Target, aldose 1-epimerase from Sulfolobaceae: MQVRISSGELEAIIDQRGAYLTSFKMKGKNVITEGQERQTRGGMAILLPFANRVKGGRYEWKGRVYNLPLNREGNAIHGLVMDKTFQILFRDDREVRLGTELRDQGYPSRLNVEVNYSLRSELRCTISVKNEGDEAPLVVGTHPYFIVKGDWRISPSKGKRCVMREKIPTGEMIDFNITQGDYDDCFYLPGDVILSSNYSRVKISKPGMDFVQLYTGIPGAVAVEPMSGAPNAFNNGIGLITLASGERREFEIEIQVSLVEEG

Starting nanobody, with residues numbered sequentially along the chain: QVQLQESGGGSVQAGGSLRLSCVASGSLESFYLLDWYRQAPGKQRELVAGISFNGYTKYGDFVKGRFTISRDNAKNTVYLQMDSLKPEDTAVYYCAASLDDDNDDYADYWGHGTQVTVSS

Predicted complex (target, then binder):
Amino acid sequence: MQVRISSGELEAIIDQRGAYLTSFKMKGKNVITEGQERQTRGGMAILLPFANRVKGGRYEWKGRVYNLPLNREGNAIHGLVMDKTFQILFRDDREVRLGTELRDQGYPSRLNVEVNYSLRSELRCTISVKNEGDEAPLVVGTHPYFIVKGDWRISPSKGKRCVMREKIPTGEMIDFNITQGDYDDCFYLPGDVILSSNYSRVKISKPGMDFVQLYTGIPGAVAVEPMSGAPNAFNNGIGLITLASGERREFEIEIQVSLVEEG
Amino acid sequence: QVQLQESGGGSVQAGGSLRLSCVASGSLESFYLLDWYRQAPGKQRELVAGISFNGYTKYGDFVKGRFTISRDNAKNTVYLQMDSLKPEDTAVYYCAASLDDDNDDYADYWGHGTQVTVSS
Repeated sequence: MQVRISSGELEAIIDQRGAYLTSFKMKGKNVITEGQERQTRGGMAILLPFANRVKGGRYEWKGRVYNLPLNREGNAIHGLVMDKTFQILFRDDREVRLGTELRDQGYPSRLNVEVNYSLRSELRCTISVKNEGDEAPLVVGTHPYFIVKGDWRISPSKGKRCVMREKIPTGEMIDFNITQGDYDDCFYLPGDVILSSNYSRVKISKPGMDFVQLYTGIPGAVAVEPMSGAPNAFNNGIGLITLASGERREFEIEIQVSLVEEG
Repeated sequence: QVQLQESGGGSVQAGGSLRLSCVASGSLESFYLLDWYRQAPGKQRELVAGISFNGYTKYGDFVKGRFTISRDNAKNTVYLQMDSLKPEDTAVYYCAASLDDDNDDYADYWGHGTQVTVSS
């Protein structure tokens, strides 16, 4: 079931499946690509308890080995909530809050997960995670596919790139200046990020989510993916959150848009 | 626009072999998955073999070790070596490519297909 919210010039549609943002429009024009049945092709997916890959779908936590569902490349990817139906906990014209319990044999605890979307002059997505079991590893991320036209740029453009082997970080980071090009890369970029092109200027505020995956593989879009930790953090520890028993942690992404011209 | 072009289809007697080729207009490294599917008349399309960007392979259960998928990135070509062919392998074979992987079988791009006919 999909839920529509609106405020002023903004509107969004959220699917209960995965708390998946399938549409975000300003003045009737798409800011992100439309969501699809496959959440890796458009929209903005919610990623937890890990974002991006876990190598071999396998990790060790407190002396125990855990296994996750494998994809066609032999890794696990993008968490465990994309196929879960979230319950609507609250909704009005401008806001929807969705909730689910995450419980999986590949994960050492139970999490209460709430995702809140609200619109004012911007879109705000708040992800609240409460650990209702033993201490557990956590990475949270989102996967928005922003529409671009012509050349695009990221500001700030200077950050650190994770050196990758077969899309898994080696552990090394190198200074890197992000320019127009093809990417499927993780960057350490603390603070706000601005994506601009001849279509729009998008400012992403992402406190506590200092890693950004850039992905250019879908034509006409750039995915700018805030993440609280690096790919394979369950194994390499980079940006990994240790969520204490009973702890609640919140992550917020704010998306502010200025349209440049109708394309 | 991604273009996929199959070749190597034809007629062969049971027990014979064929090698299918698929040439992509872009770099093979830009795809997460490169797959072969087949469809016989009146049947649903089914995965025959696939290979991911990191070389991980998957085969349909009916293959039972008879087929081998491989790729040559320098030639932008993926291959399907089909040995010990049976009349049941008669179908149109399609090359397919995916931009991302969702833990299931899916393709963003499809070739036009090549006919394989195995006579008894």

All structures and binding effects described here came from computation, and none was measured.

## Step 1: Glu29 and Asp101

Replacing the nanobody's Glu29 (CDR1) and Asp101 (CDR3) with Ser made predicted binding stronger. Position 29 had no steady contact either way. Asp101 had only rested against target Asn71, whereas Ser101 also touched and hydrogen-bonded to target Glu73, and formed a backbone-to-backbone hydrogen bond with target Arg72. A small neutral hydroxyl probably suited the acidic Glu73 better than a carboxylate did. Although binder Asp105 lost its salt bridge to Arg72, this design became the incumbent, the best so far and the basis for further replacements.

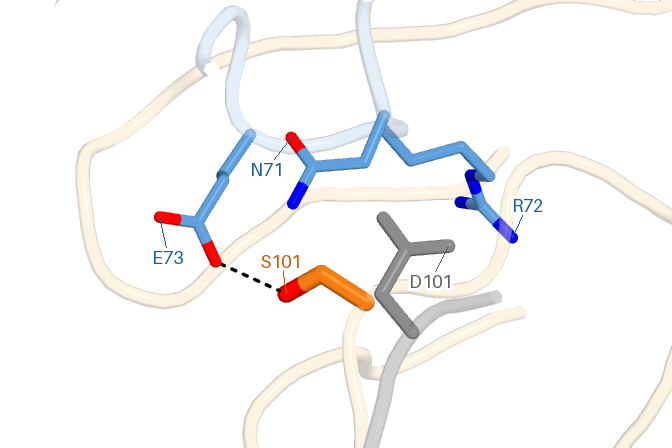
Asp101 to Ser beside target Asn71, Arg72 and Glu73, with the old side chain gray, the new one orange and target residues blue. Only one of the repeated predictions is pictured each time, with dashes for its possible hydrogen bonds; the text counts only contacts that most of the models share.

## Step 2: Phe53 and Tyr109

Phe53 to Leu in CDR2, with Tyr109 to Glu in CDR3, left predicted binding much weaker. The Phe53 ring had lain against target Glu73, Glu166 and Lys167, while Leu merely grazed Lys167. Position 109 gave up only a faint touch on target Pro219. The lost ring, broad enough to cover several long side chains, seemed the likelier cause.

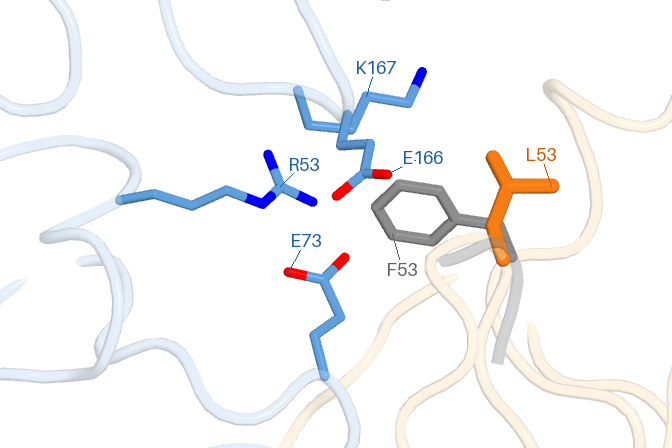
Phe53 to Leu among target Arg53, Glu73, Glu166 and Lys167.

## Step 3: Ser27 and Asp108

With Ser27 to Asp in CDR1 and Asp108 to Asn in CDR3, predicted binding was weaker. Neither residue at 27 held a contact. Asp108 had formed a salt bridge with target Arg41, but Asn, similar in shape and uncharged, made no lasting contact, suggesting that the charge mattered.

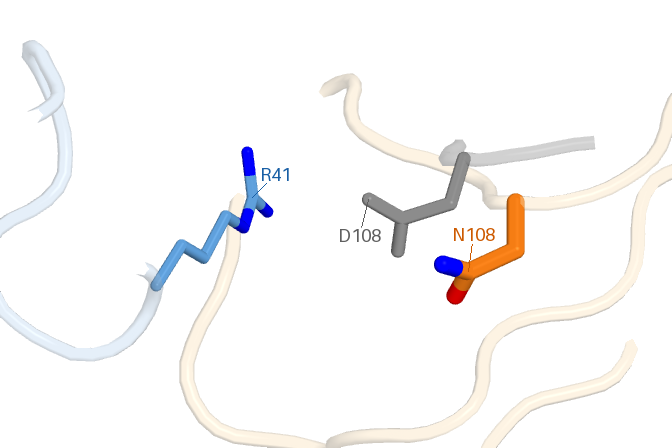
Asp108 to Asn near target Arg41.

## Step 4: Ser29 and Ser52

Predicted binding was far weaker after Ser29 to Arg and, in CDR2, Ser52 to Leu. Ser29 had been free of steady contacts, and Ser52 had sat against target Glu73. The variant could not be placed reliably on the target, so crowding by the larger Leu remained only a guess.

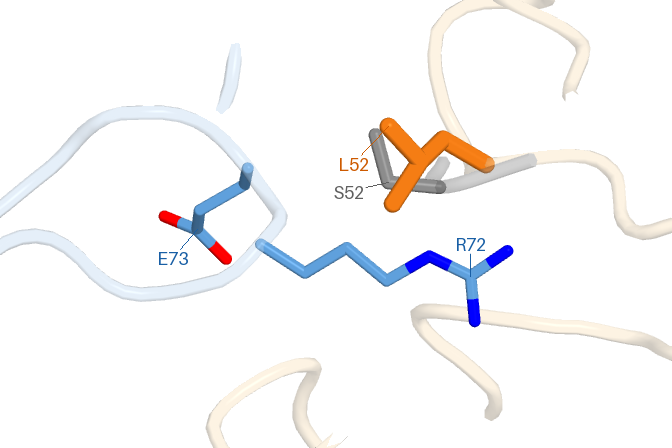
Ser52 to Leu next to target Arg72 and Glu73.

## Step 5: Tyr32 and Ser101

Tyr32 to Val in CDR1, together with Ser101 to Asp, weakened predicted binding. Tyr32 had leaned on target Lys167 and hydrogen-bonded to target Asp184. The short Val did neither, only brushing target Arg53 and Glu73. Asp101 put a negative charge near Glu73, where Ser had made a hydrogen bond. Either change could have hurt, and the return of binder Asp105's bridge to target Arg72 did not compensate.

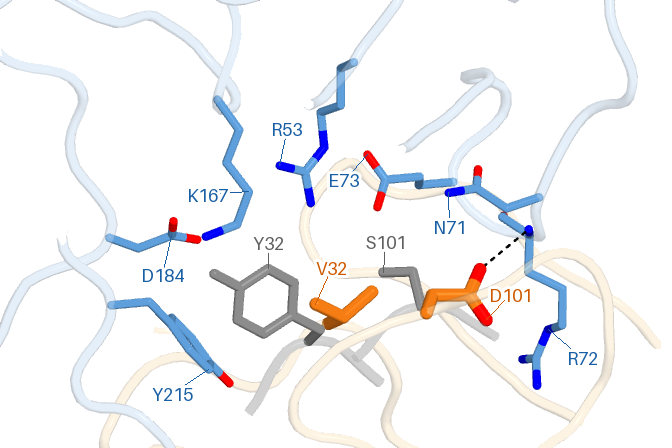
Ser101 to Asp and Tyr32 to Val, with target residues including Arg72, Glu73, Lys167 and Asp184.

## Step 6: Asp100 and Asp108

Two CDR3 replacements, Asp100 to Ser and Asp108 to Glu, gave weaker predicted binding. Asp100 had offered a hydrogen bond to target Thr40 and a salt bridge to target Arg41, and Ser scarcely reached either. Glu108 preserved its own bridge to Arg41, pointing to position 100 as the more probable cost. Binder Lys58 also ended up near the similarly charged target Arg72.

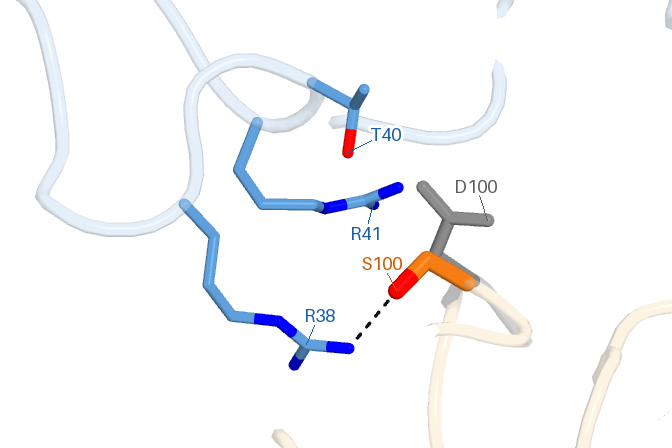
Asp100 to Ser facing target Arg38, Thr40 and Arg41.

## Step 7: Ser27 and Asn54

When Ser27 went to Leu and CDR2's Asn54 to Tyr, predicted binding became much weaker. Position 27 again stayed out of contact. Asn54 had hydrogen-bonded to the backbone of target Glu73, whereas Tyr lay against target Glu166 and Lys167 without that bond. The nanobody shifted, perhaps to accommodate the ring. Its Leu28 and Phe31 gained contacts along target Asp182 to Asp184, but its Tyr32 lost both Lys167 and Asp184.

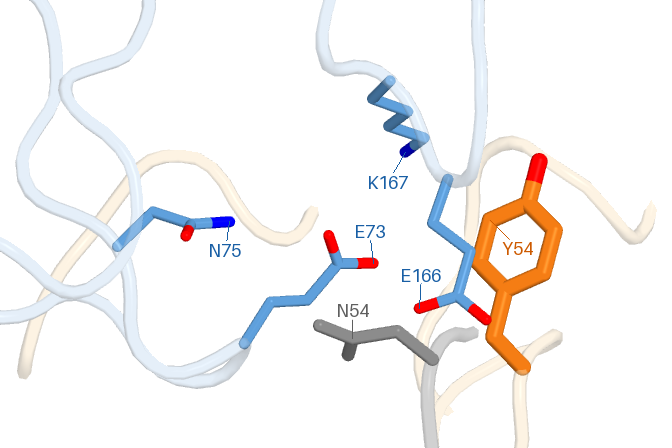
Asn54 to Tyr with target Glu73, Asn75, Glu166 and Lys167.

## Step 8: Tyr32 and Asn54

Tyr32 to Gly plus Asn54 to Arg produced far weaker predicted binding. The pair removed side chains that had hydrogen-bonded to target Asp184 and the backbone of target Glu73. No dependable binding geometry emerged, so their separate effects could not be read.

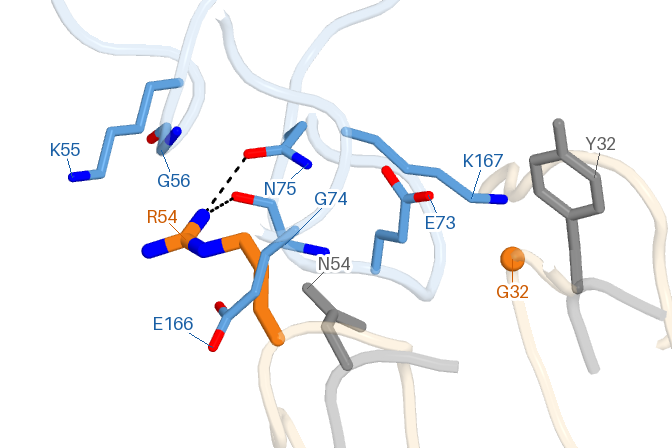
Asn54 to Arg and Tyr32 to Gly, with target residues including Glu73, Glu166 and Lys167.

## Step 9: Asp102 and Asn103

In CDR3, Asp102 to Pro and Asn103 to Thr made predicted binding weaker. Pro102 gave up the salt bridge to target Arg38 and took over the backbone hydrogen bond to target Arg72 from binder Ser101. Thr103 still touched target Asn71 but lacked Asn103's bond to the backbone of target Leu70. Two side-chain interactions were thus lost, plausibly explaining the decline.

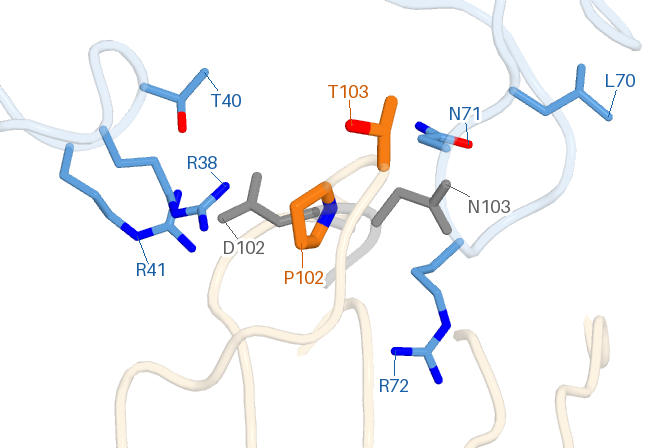
Asp102 to Pro and Asn103 to Thr near target Arg38, Leu70, Asn71 and Arg72.

## Step 10: Ser101 and Asn103

Predicted binding also weakened with Ser101 and Asn103 both replaced by Asp. Asp103 traded contacts with target Leu70 and Asn71 for a salt bridge to target Arg38. Asp101 lost the bonds to target Arg72 and Glu73, its backbone bonding to target Thr40 and Arg41 instead, and binder Asp100 lost its Arg41 bridge. With acids filling positions 100 to 102 and beyond, the loop may have carried more charge than it could pair.

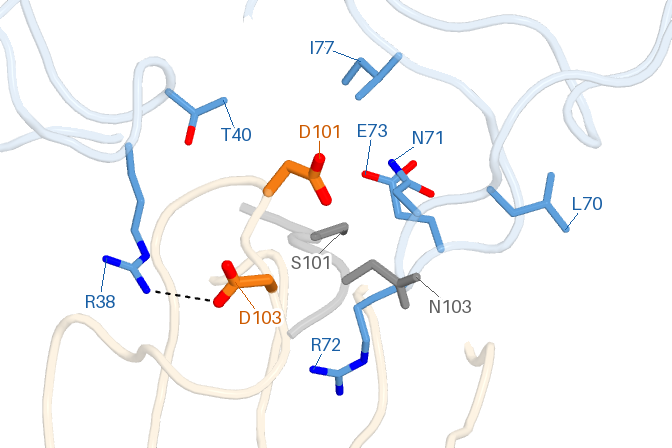
Ser101 to Asp and Asn103 to Asp, with target residues including Arg38, Thr40, Arg72 and Glu73.

## Step 11: Tyr56 and Asp108

Combining Tyr56 to Glu in CDR2 with Asp108 to Ile left predicted binding far weaker. Tyr56 had covered target Glu73 and Gly74, and Asp108 had paired with target Arg41. The modelled placement was too uncertain to assign new contacts, though adding an acid near Glu73 and removing one near Arg41 could both have been unfavorable.

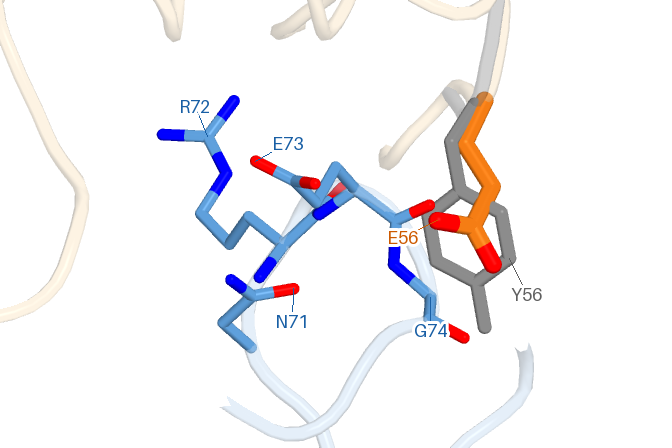
Tyr56 to Glu near target Asn71, Arg72, Glu73 and Gly74, with the variant overlaid on the incumbent's pose.

## Step 12: Tyr56 and Asn103

Tyr56 to Val and Asn103 to Tyr strengthened predicted binding. Val56 kept the contact with target Glu73, though not Gly74. Tyr103 left target Leu70 and Asn71 to lie against target Arg38 and hydrogen-bond with target Thr40, including its backbone. Binder Asp102 also gained a bond to Asn71. Tyrosine's combination of a flat surface and a hydroxyl may have driven the gain, but neither replacement was tested alone. Both passed into the new incumbent.

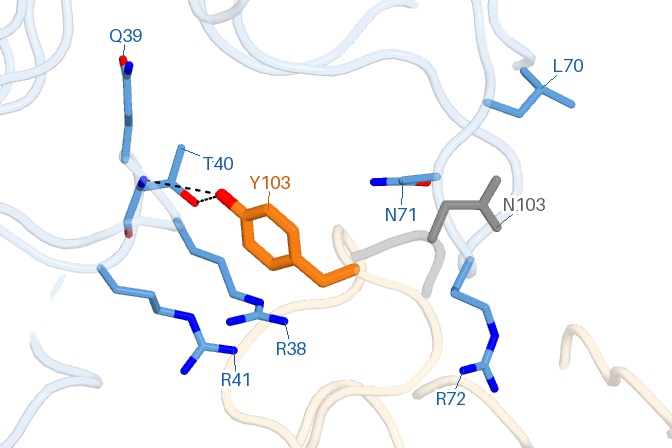
Asn103 to Tyr among target Arg38, Thr40, Leu70 and Asn71.

## Step 13: Asp35 and Asp108

Much weaker predicted binding followed Asp35 to Tyr in CDR1 and Asp108 to Ser. The two acids had formed salt bridges with target Arg72 and Arg41, respectively. The variant had no trustworthy bound arrangement, possibly because both charge pairs disappeared at once.

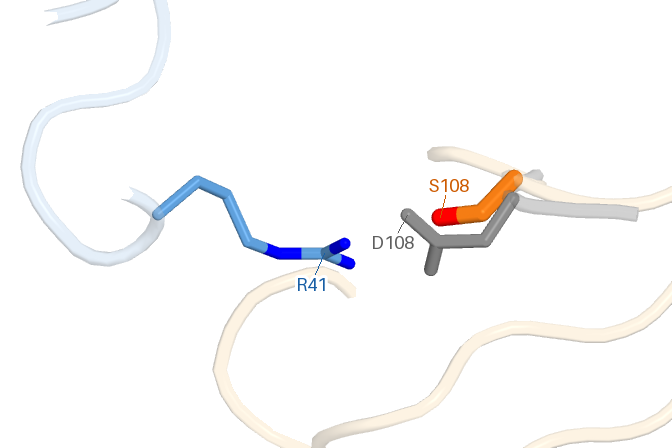
Asp108 to Ser near target Arg41, with the variant overlaid on the incumbent's pose.

## Step 14: Leu99 and Asp100

Changing CDR3's Leu99 to Thr and Asp100 to Tyr made predicted binding stronger. Thr99 kept the backbone hydrogen bond to target Tyr215 but lost the contact with target Ile218. Tyr100 gave up the Arg41 salt bridge, settled against target Thr40 and Tyr215, and hydrogen-bonded to target His143. Binder Asp102 gained a bridge to target Arg38, and binder Leu28 reached target Gly217. Unlike the earlier Ser, Tyr100 appeared to repay the lost charge with new contacts. This pair became part of the incumbent.

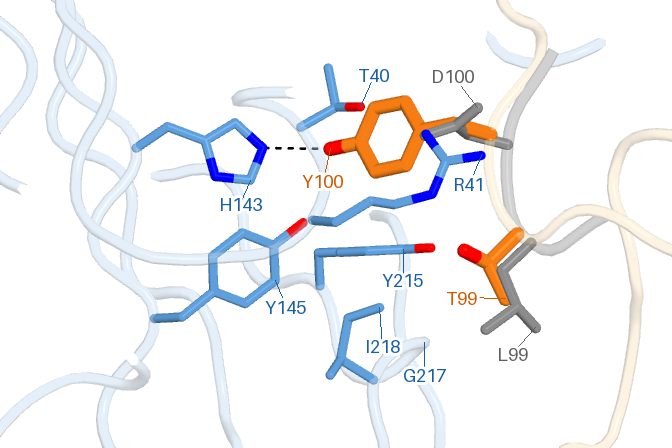
Asp100 to Tyr and Leu99 to Thr, with target residues including Thr40, His143, Tyr215 and Ile218.

## Step 15: Ser29 and Asp108

After Ser29 to Lys and Asp108 to Gln, predicted binding was considerably weaker. Ser29 had by now acquired a hydrogen bond to target Asp182, which Lys did not keep despite its complementary charge. Gln108 bonded to the backbone of target Gly217 instead of pairing with target Arg41. The nanobody moved and its Tyr100 came off target Thr40, consistent with the loss of an anchor.

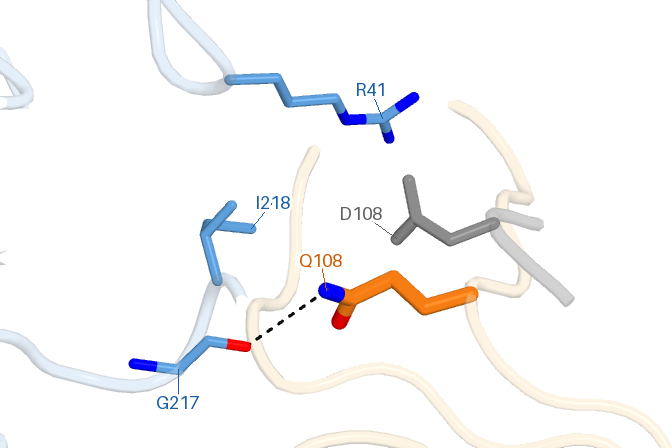
Asp108 to Gln beside target Arg41, Gly217 and Ile218.

## Step 16: Asn54 and Tyr100

Asn54 to Met, paired with Tyr100 to Asp, sharply weakened predicted binding. Met54 still touched target Glu166 but lacked the hydrogen bond to the target's Glu73 backbone. Asp100 recovered the bridge to target Arg41 while surrendering target Thr40, His143 and Tyr215, and binder Asp102 lost its bridge to target Arg38. Either replacement could have contributed.

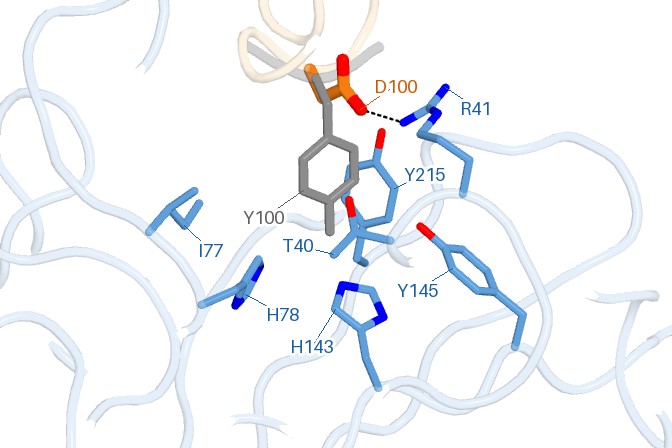
Tyr100 to Asp with target residues including Thr40, Arg41, His143 and Tyr215.

## Step 17: Tyr100 and Asp102

Predicted binding was much weaker with Tyr100 to Phe and Asp102 to Ile. Phe100 lay against target Arg41 and Tyr215 but had no hydroxyl for target His143. Ile102 kept the backbone bond to target Arg72 while losing salt bridges to target Arg38 and Arg41. These polar interactions probably mattered, though their shares could not be separated.

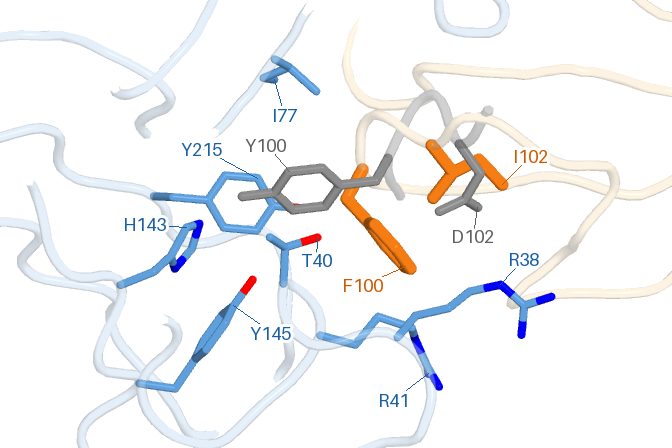
Tyr100 to Phe and Asp102 to Ile, with target residues including Arg38, Arg41, His143 and Tyr215.

## What the predictions favored

The design from step 14 was the best overall, with a confidently modelled interface and much stronger predicted binding than the start. It carried Glu29 to Ser, Tyr56 to Val, Leu99 to Thr, Asp100 to Tyr, Asp101 to Ser and Asn103 to Tyr.

Final sequence: QVQLQESGGGSVQAGGSLRLSCVASGSLSSFYLLDWYRQAPGKQRELVAGISFNGVTKYGDFVKGRFTISRDNAKNTVYLQMDSLKPEDTAVYYCAASTYSDYDDYADYWGHGTQVTVSS

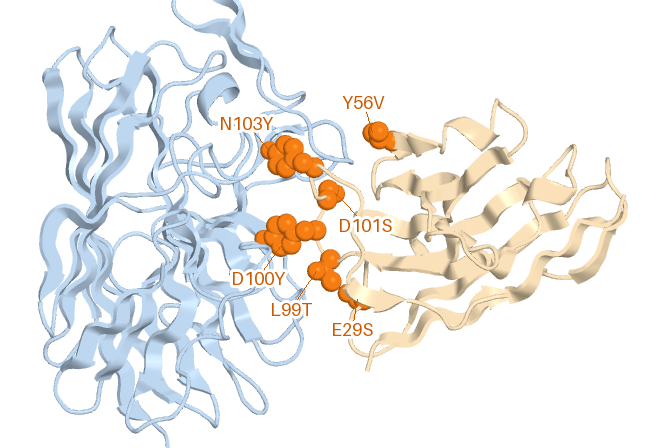
The final complex, with the target pale blue, the nanobody pale orange and side chains that differ from the start as orange spheres.

Because replacements came in pairs, preferences at single positions remained inferences. The predictions favored acids facing the target's arginines: binder Asp35 and Asp105 at Arg72, Asp102 and Asp104 at Arg38, and Asp102 and Asp108 at Arg41. Around target Glu73, they favored neutral binder residues, with small Ser52 and Ser101, hydrogen-bonding Asn54, aromatic Phe53 and compact Val56.

They also favored tyrosines that both packed and hydrogen-bonded. Binder Tyr32 reached target Lys167 and Asp184, and Tyr100 reached Thr40, Tyr215 and His143. In the final model, binder Tyr103 had moved to target Pro69, Leu70, Asn71 and Ile77, bonding to the Ile77 backbone.

The changes to avoid, by these predictions, were neutralizing binder Asp35, Asp102 or Asp108, placing acids near target Glu73, enlarging binder positions 29, 52 or 54, and removing the rings at 32, 53 or 100.